# Reading a nanobody interface, side chain by side chain

The starting design is a 121-residue nanobody modelled against a bacterial outer membrane lipoprotein-sorting protein.

Target sequence: MNKKCVAIIFAVTMACVGLWAQNSEENLTGKQIMENVYNRKVPDDLQGNLKMILENERGDQRVREINQCIKSSGKDEKKIMFFTAPADVRDTSFMSWSYDDTSKDDSQWIYLPALKKIKRISSSNSNDYFMGSDFTYDDLGTRNPEEDTHTLLRKETIDEKECYVIESIPLDKDTMYSKTITWVLPSSWLGVKKEFYDEDGELLKTLEIQKVEEIKGYSVIASSLMTNVQKNHTTQMQLSNLQVNTGIKDTIFSERIMMRGM

Starting nanobody: QLQLVETGGGLVKPGGSLRLSCVVSGFLRPNPGYAWVRQAPGKELEWVSSIIESIAFIYYEDSVKGRFTISTDNAKNTLYLQMSSLKPEDTAVYYCARYDRRDDGEWEGHWGQGTQVTVSS

Structure prediction before any mutation:
């Protein structure tokens, strides 16, 4: 085959030039890639209906319906979720404020109509699973790339699309995950797959993006599945009736609105 | 008509353990919210732990997380608080609280009389 013979000859005589060409094609660091993920184009606000489907090891399902609003201000994010069905979760609400400034602690609250109380989620409770799902309270916030060290491990093809594979190791030892591995699609800077490893370094759970919807030039994750491989439990998130840039007011992200509803 | 009775309090040395029980009797509605609430001498009420099984919610205050465990036994209509590694600052009257949703949709709270926990050498 002439291709192998030509490559060997050119590699010997063009080694310095060949190295520069290959280095220029693969010059992004793991940190730069995860910064691109963090800085990707997002709408000023987003709202929609979220269906959360929990499935246990026996195949029993719990289905919850949620109205969700998200507003971005620079790299800061505010999120509020109102549970609307079924009746046993109805009127529960959750609010999350995530800050770009890593010197500020993120804030999260849950309103419990059964107790008529709002509980602020402390740092010691942030690793608890949200309402029996496979997402912790910490997972529901936005993670700043400065909170981890990032290493580009390799490129890998998923569904005929080449992804960067990034290992992220938390700087804070109190984080429940020893590391995460994220598959990043460079065409959109979306993380399309993420593996979470427990404190013993064993795979705990895997997040997979199942559907992305293009809305007014934004790529919005419309379906995802979290699979806890240690407990054989899953949580699927399905977003529908998506609207972007509708002018959501900052004042809705408040404890008062959590109790009153929209 | 609904009655909550706490038991299991007492005097214990620092580092010791106690298990509080709250037996609920009367007309019981489904899907209750439960809490353990304590009041130390001269202090305000502190909501120590909560459990709402219908939404898979369990909460602990930072001062007790890792040391206390809330649980229920629905067959016995009983709420528990397992306390370990007790400290003098855990000294308080501990109340059991249960919240039920009435037919009109409003939540109604019911409280027990409390049980004394004293942690001292």
């Amino acid at each position: 085959m002439n291709k192998k013979c030509v490559a060997i000859i050119f590699a010997v005589t063009m080694a310095c030039v060949g190295l520069w060409a290959q280095n220029s094609e693969e010059n992004l660091t793991g940190k730069q890639i995860m910064e691109n993920v963090y800085n990707r184009k997002v709408p000023d606000d987003l709202q929609g209906n979220l269906k959360m489907i929990l499935e246990n090891e026996r195949g029993d399902q719990r289905v919850r319906e949620i109205n969700q609003c998200i507003k971005s201000s620079g790299k800061d994010e505010k999120k509020i979720m109102f549970f609307t069905a079924p009746a046993d979760v109805r009127d529960t609400s959750f609010m999350s404020w995530s800050y770009d400034d890593t010197s500020k602690d993120d804030s999260q609250w849950i309103y419990l109509p059964a107790l008529k109380k709002i509980k602020r989620i402390s740092s010691s409770n942030s690793n608890d699973y949200f309402m029996g799902s496979d997402f912790t309270y910490d997972d529901l916030g936005t993670r700043n790339p400065e909170e981890d060290t990032h290493t580009l491990l390799r490129k890998e093809t998923i569904d005929e699309k080449e992804c960067y594979v990034i290992e992220s190791i938390p700087l804070d030892k109190d984080t429940m995950y020893s590391k995460t591995i994220t598959w990043v699609l460079p065409s959109s800077w979306l993380g399309v797959k993420k593996e979470f490893y427990d404190e013993d370094g064993e795979l705990l759970k895997t997040l997979e993006i199942q559907k992305v919807e293009e809305i007014k030039g934004y790529s919005v994750i419309a379906s995802s599945l979290m699979t806890n491989v240690q407990k054989n439990h899953t949580t699927q998130m399905q977003l529908s009736n998506l609207q972007v840039n509708t002018g959501i007011k900052d004042t809705i992200f408040s404890e008062r609105i959590m109790m009153r509803g929209m | 008509q609904l009655q909550l009775v706490e038991t299991g309090g007492g005097l214990v040395k620092p580092g010791g353990s106690l298990r509080l029980s709250c037996v609920v009797s009367g007309f019981l509605r489904p899907n209750p919210g439960y809490a353990w609430v304590r009041q130390a001498p001269g202090k305000e009420l502190e909501w120590v732990s909560s459990i709402i099984e219908s939404i898979a919610f369990i909460y602990y205050e930072d001062s007790v997380k890792g040391r206390f465990t809330i649980s229920t036994d629905n067959a016995k209509n009983t709420l528990y608080l397992q306390m370990s590694s007790l400290k003098p600052e855990d000294t308080a009257v501990y109340y059991c609280a249960r919240y039920d949703r009435r037919d009109d949709g409003e939540w109604e709270g019911h409280w027990g009389q409390g049980t004394q926990v004293t942690v001292s050498s």

Numbering runs sequentially along each chain, without an antibody scheme. The nanobody's CDR2 loop sets I52, I55 and F57 against a hydrophobic patch formed by target V89, I110, L112, L115 and M131. In CDR3, Y99 and W107 cover a short target helix, P113 to L115. Framework residues D62 and K65 make polar contacts along the target stretch from S122 to D128.

All structures and outcomes here are computed, so experiments might tell a different story. Each trial modifies the best design so far, called the parent.

## The aromatic residues of CDR2 and CDR3

Trial 1, Y99F+W107Y, gives a predicted gain and becomes the parent. Without its hydroxyl, binder residue 99 still rests on target A114 and L115. The smaller ring at 107 keeps target P113 and A114, and the residue now packs against target K116 while retaining its backbone hydrogen bond there. Either substitution could be responsible.

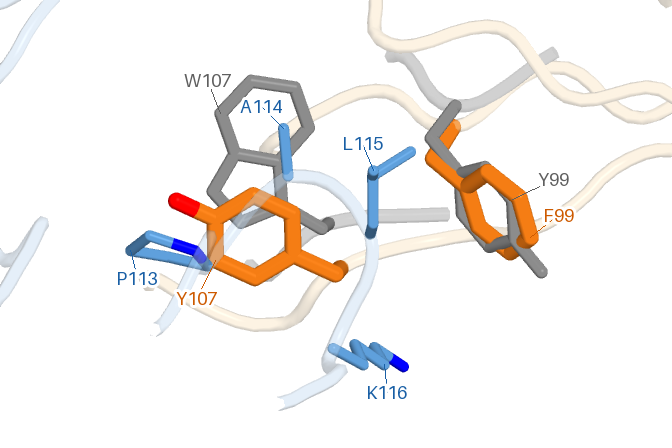
W107Y and Y99F beside target P113 to K116, with old side chains gray, new ones orange and target residues blue. Dashes in these pictures mark polar contacts in a single prediction; a bond that most other predictions lack is treated as absent in the text.

In trial 2, F57R+Y59E produces a large predicted loss. In the parent, F57 lies on target I110 and L112, while Y59 meets target K119 and N125 and hydrogen-bonds to the R120 backbone. The variant cannot be placed reliably. Putting a charge against the hydrophobic pair is one plausible cost.

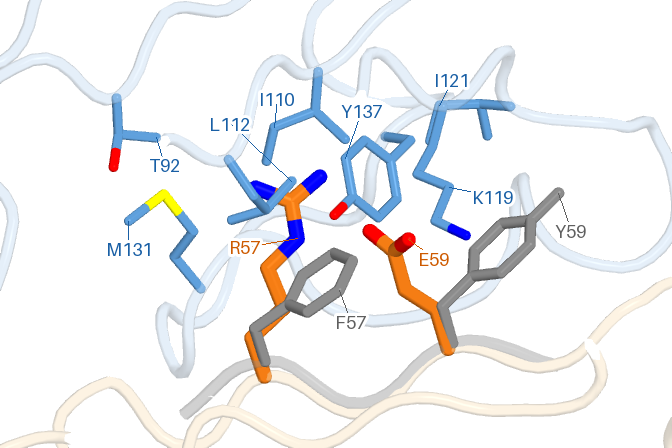
F57R+Y59E laid onto the parent's pose, near target I110, L112 and K119.

Trial 3, F57I+F99L, is inferior by the score. Binder I57 retains target I110 and L112 and adds K119, but L99 only grazes A114 and L115. The nanobody shifts, gaining contacts with target L115 and R64 while its Y59 and Y60 lose their hold on target N125. Hydrophobicity alone may not replace the shape of these rings.

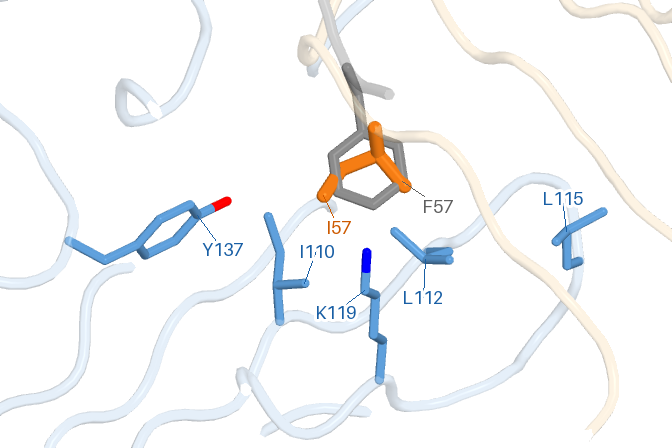
F57I among target I110, L112, L115 and K119.

## CDR3 and the short helix

E53K+R101Y, trial 4, is far inferior by the score. The parent's E53 has no consistent target partner, while its R101 forms a salt bridge with target D91, close to the like-charged R90. No dependable pose emerges for the variant, so contacts cannot separate the charge reversal from the removal of the arginine.

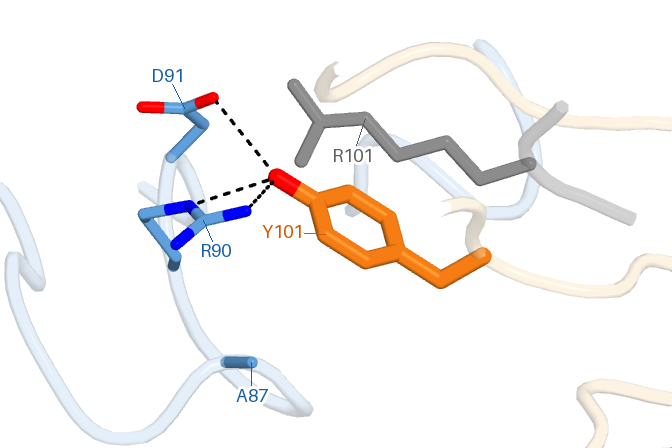
R101Y near target A87, R90 and D91.

Trial 5 combines F99W+E108Q for a large predicted loss. Binder W99 still covers target A114 and L115, and position 108 makes no steady contact either way. Binder Y107 loses its packing on target K116. Tryptophan may be too bulky here, but the contacts do little to explain so large a drop.

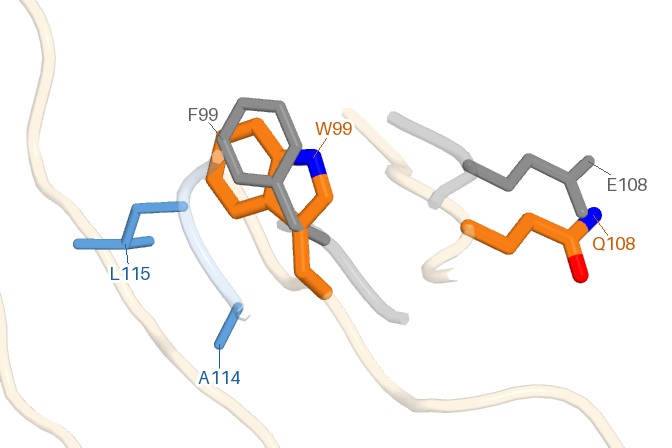
F99W and E108Q, with target A114 and L115.

With Y59A+Y107P, trial 6 also brings a large predicted loss, and the binding mode is unresolved. Alanine removes the ring that met target K119 and N125. Proline removes the ring on target P113 and A114, and its constrained backbone, lacking an amide hydrogen, could disturb the hydrogen bond to target K116.

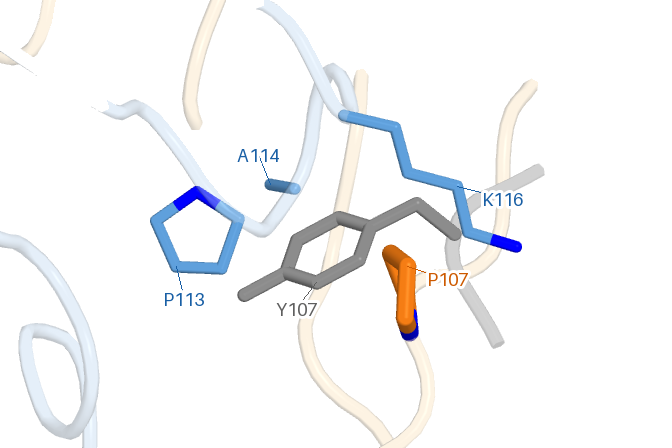
Y107P beside target P113, A114 and K116.

## The hydrophobic patch and its rim

Trial 7, I52L+I55R, is far inferior by the score. The parent's I52 touches target L112, A114 and L115, and its I55 touches D88, V89 and M131. The variant has no trustworthy placement. Although target D88 is acidic, its oily neighbors may accommodate arginine poorly, and leucine's different branching could also matter.

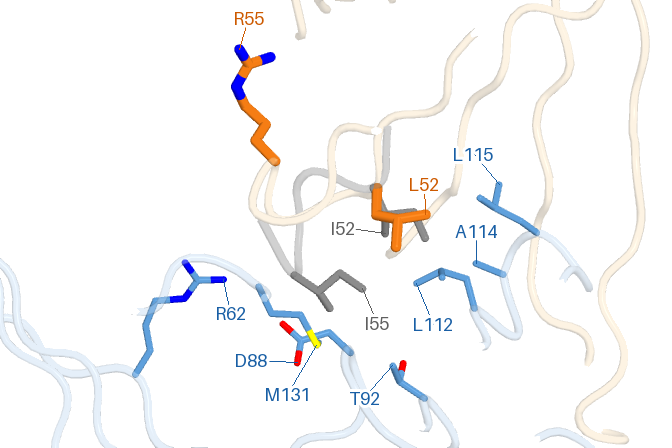
I52L+I55R laid onto the parent's pose, near target D88, L112, L115 and M131.

A predicted loss follows I52M+S54K in trial 8. Binder M52 keeps target L112 and A114 but lets go of L115. K54 repeats the serine's contacts with target R62 and D88, forming no salt bridge. Binder A56 gains a backbone hydrogen bond with target G132, while Y107 stops packing on target K116. Poorer coverage around the helix may outweigh the new bond.

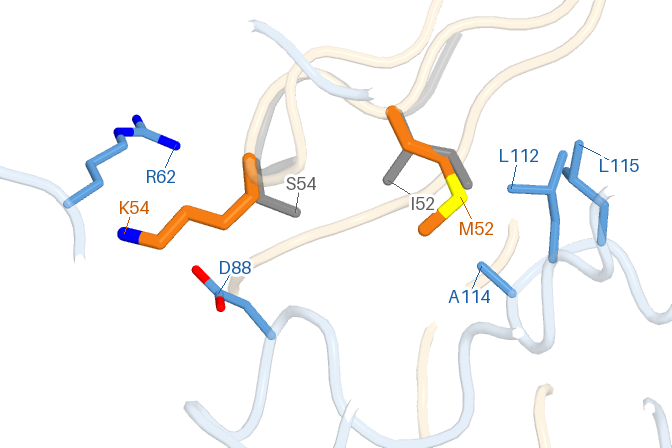
I52M and S54K, with target R62, D88, L112, A114 and L115.

## Both sides of the helix

Trial 9, Y59N+Y107R, is a large predicted loss. Polar side chains replace the rings that lay against target K119 and the helix, and no reliable complex results. Every variant that replaces binder Y59 fares badly, suggesting that its ring matters, though each carries a second substitution.

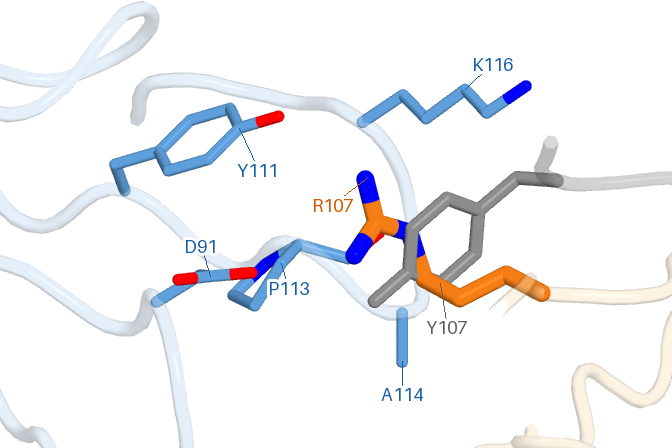
Y107R near target D91, P113, A114 and K116.

S50I+Y107F, trial 10, is superior by the score and is carried forward. Binder S50 only brushed target L115 and K119, whereas I50 sits against L115, as does framework W47. F107 keeps target P113 and A114 but loses K116. Elsewhere, contacts form with target D88 and R64, and some with N125 and S122 disappear. Better burial of target L115 is a reasonable explanation, although neither substitution is tested alone.

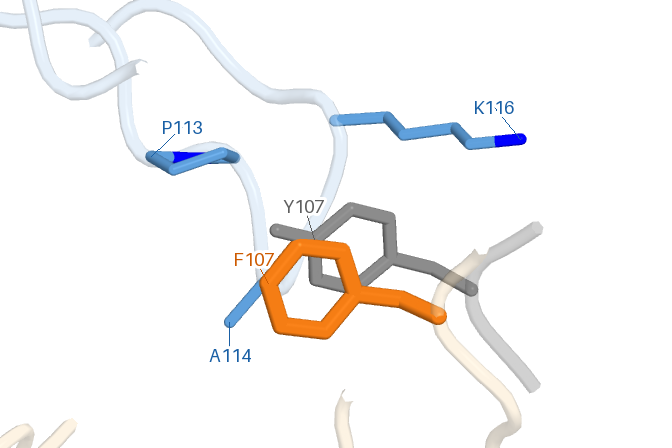
Y107F beside target P113, A114 and K116.

## CDR1, CDR2 and the target's acidic residues

Trial 11, N31K+F57M, is far inferior to this parent by the score. Binder K31 forms a salt bridge with target D88, and binder E61 forms another with target K119. However, M57 holds only target L112, giving up I110 and K119. Exposed salt bridges often contribute little, and these may not repay the loss of a broad aromatic face.

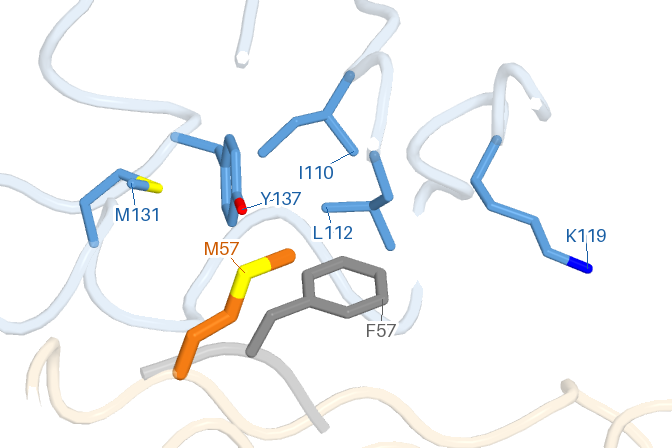
F57M among target I110, L112, K119 and M131.

For trial 12, I55W+F107Y yields a predicted loss. Binder W55 keeps target V89 and M131, extends to D88, T92 and L112, and hydrogen-bonds with R64 and D88. Y107 covers the same residues as the phenylalanine did. Meanwhile, binder I52, N31 and S54 lose contacts with target L112, D88 and R64, respectively. The large indole may simply take over its neighbors' interactions.

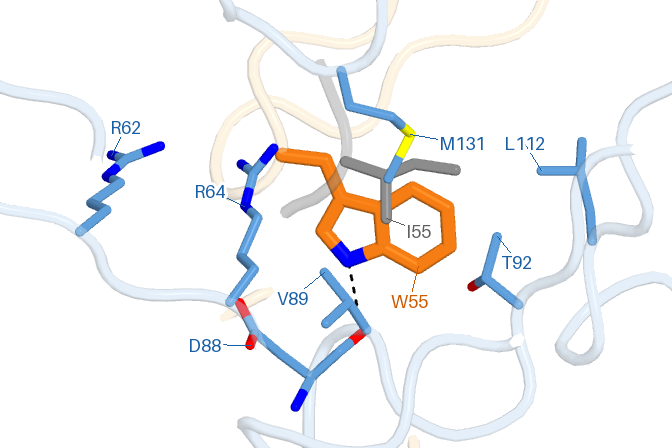
I55W with target R64, D88, V89, T92, L112 and M131.

Trial 13, G33A+F107Y, delivers a predicted gain and becomes the parent. Binder A33 just reaches target A114, where glycine had no lasting contact, and Y107 stays on P113 and A114. Framework D62 gains hydrogen bonds to target S122 and S124, and K65 settles against target N125, while binder N31 and S54 give up some contacts. Alanine may steady CDR1, but its effect is not isolated. The D62 bonds also appeared in trial 12, which shares F107Y.

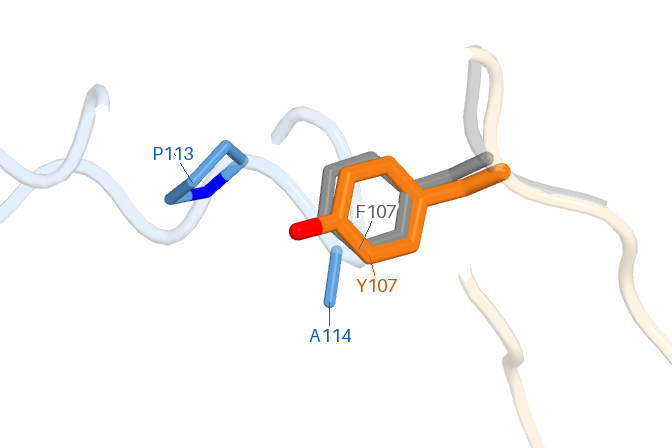
F107Y against target P113 and A114.

R101Y+Y107I, trial 14, is about level by the score, so the parent stays. Binder Y101 trades the salt bridge with target D91 for a hydrogen bond and spreads onto P113 and A114. I107 meets target A114 and K116. Contacts with target D88 and R64 return as framework hydrogen bonds to S122 and S124 vanish. The new ring may cover for the one removed. This tolerance also casts suspicion on E53K in trial 4, though the backgrounds differ.

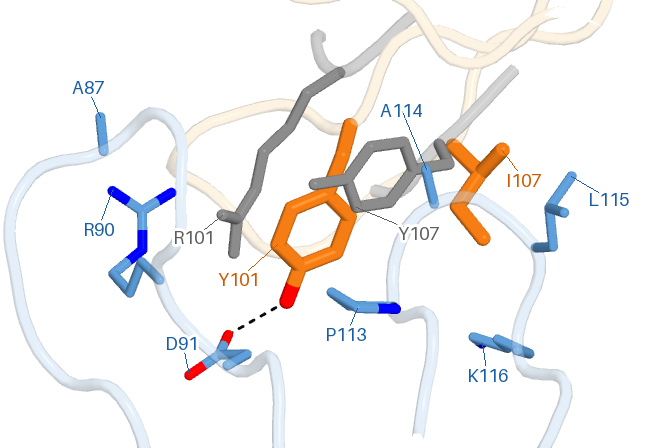
R101Y and Y107I near target D91, P113, A114 and K116.

## The interface as a whole

The best design comes from trial 13 and carries G33A+S50I+Y99F+W107Y. It shows a large predicted gain over the start, with a confidently modelled interface.

Final nanobody: QLQLVETGGGLVKPGGSLRLSCVVSGFLRPNPAYAWVRQAPGKELEWVSIIIESIAFIYYEDSVKGRFTISTDNAKNTLYLQMSSLKPEDTAVYYCARFDRRDDGEYEGHWGQGTQVTVSS

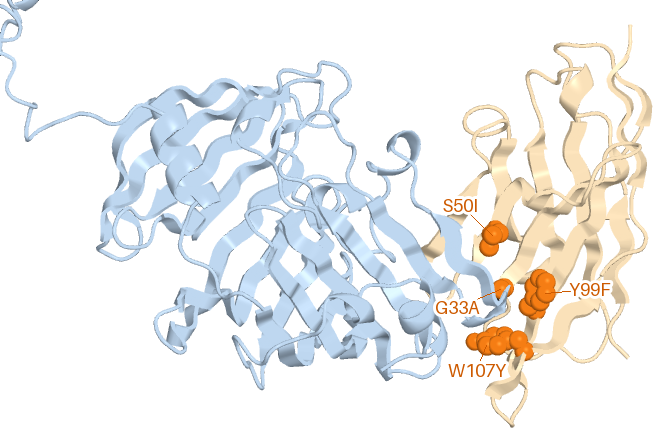
The final complex, with the target pale blue, the nanobody pale orange and side chains that differ from the start as orange spheres.

The predictions favor close hydrophobic coverage of target I110, L112 and the short helix. On the binder, that means isoleucines at 50 and 52, phenylalanines at 57 and 99, and a medium-sized ring at 107, where isoleucine is tolerated alongside Y101. Binder I55 suits target V89 and M131, Y59 rests on target K119, and a small alanine fits at 33. Around this core, binder D62 and K65 supply polar partners for the target's S122 to D128 stretch, and R101 pairs with target D91.

The predictions disfavor variants with charges at binder 55, 57 or 59, tryptophan at 55 or 99, or no ring at 57 or 59. Because the substitutions come in pairs, these preferences remain inferences. Across the series, extra contacts at the rim do not reliably make up for disturbed packing in the core.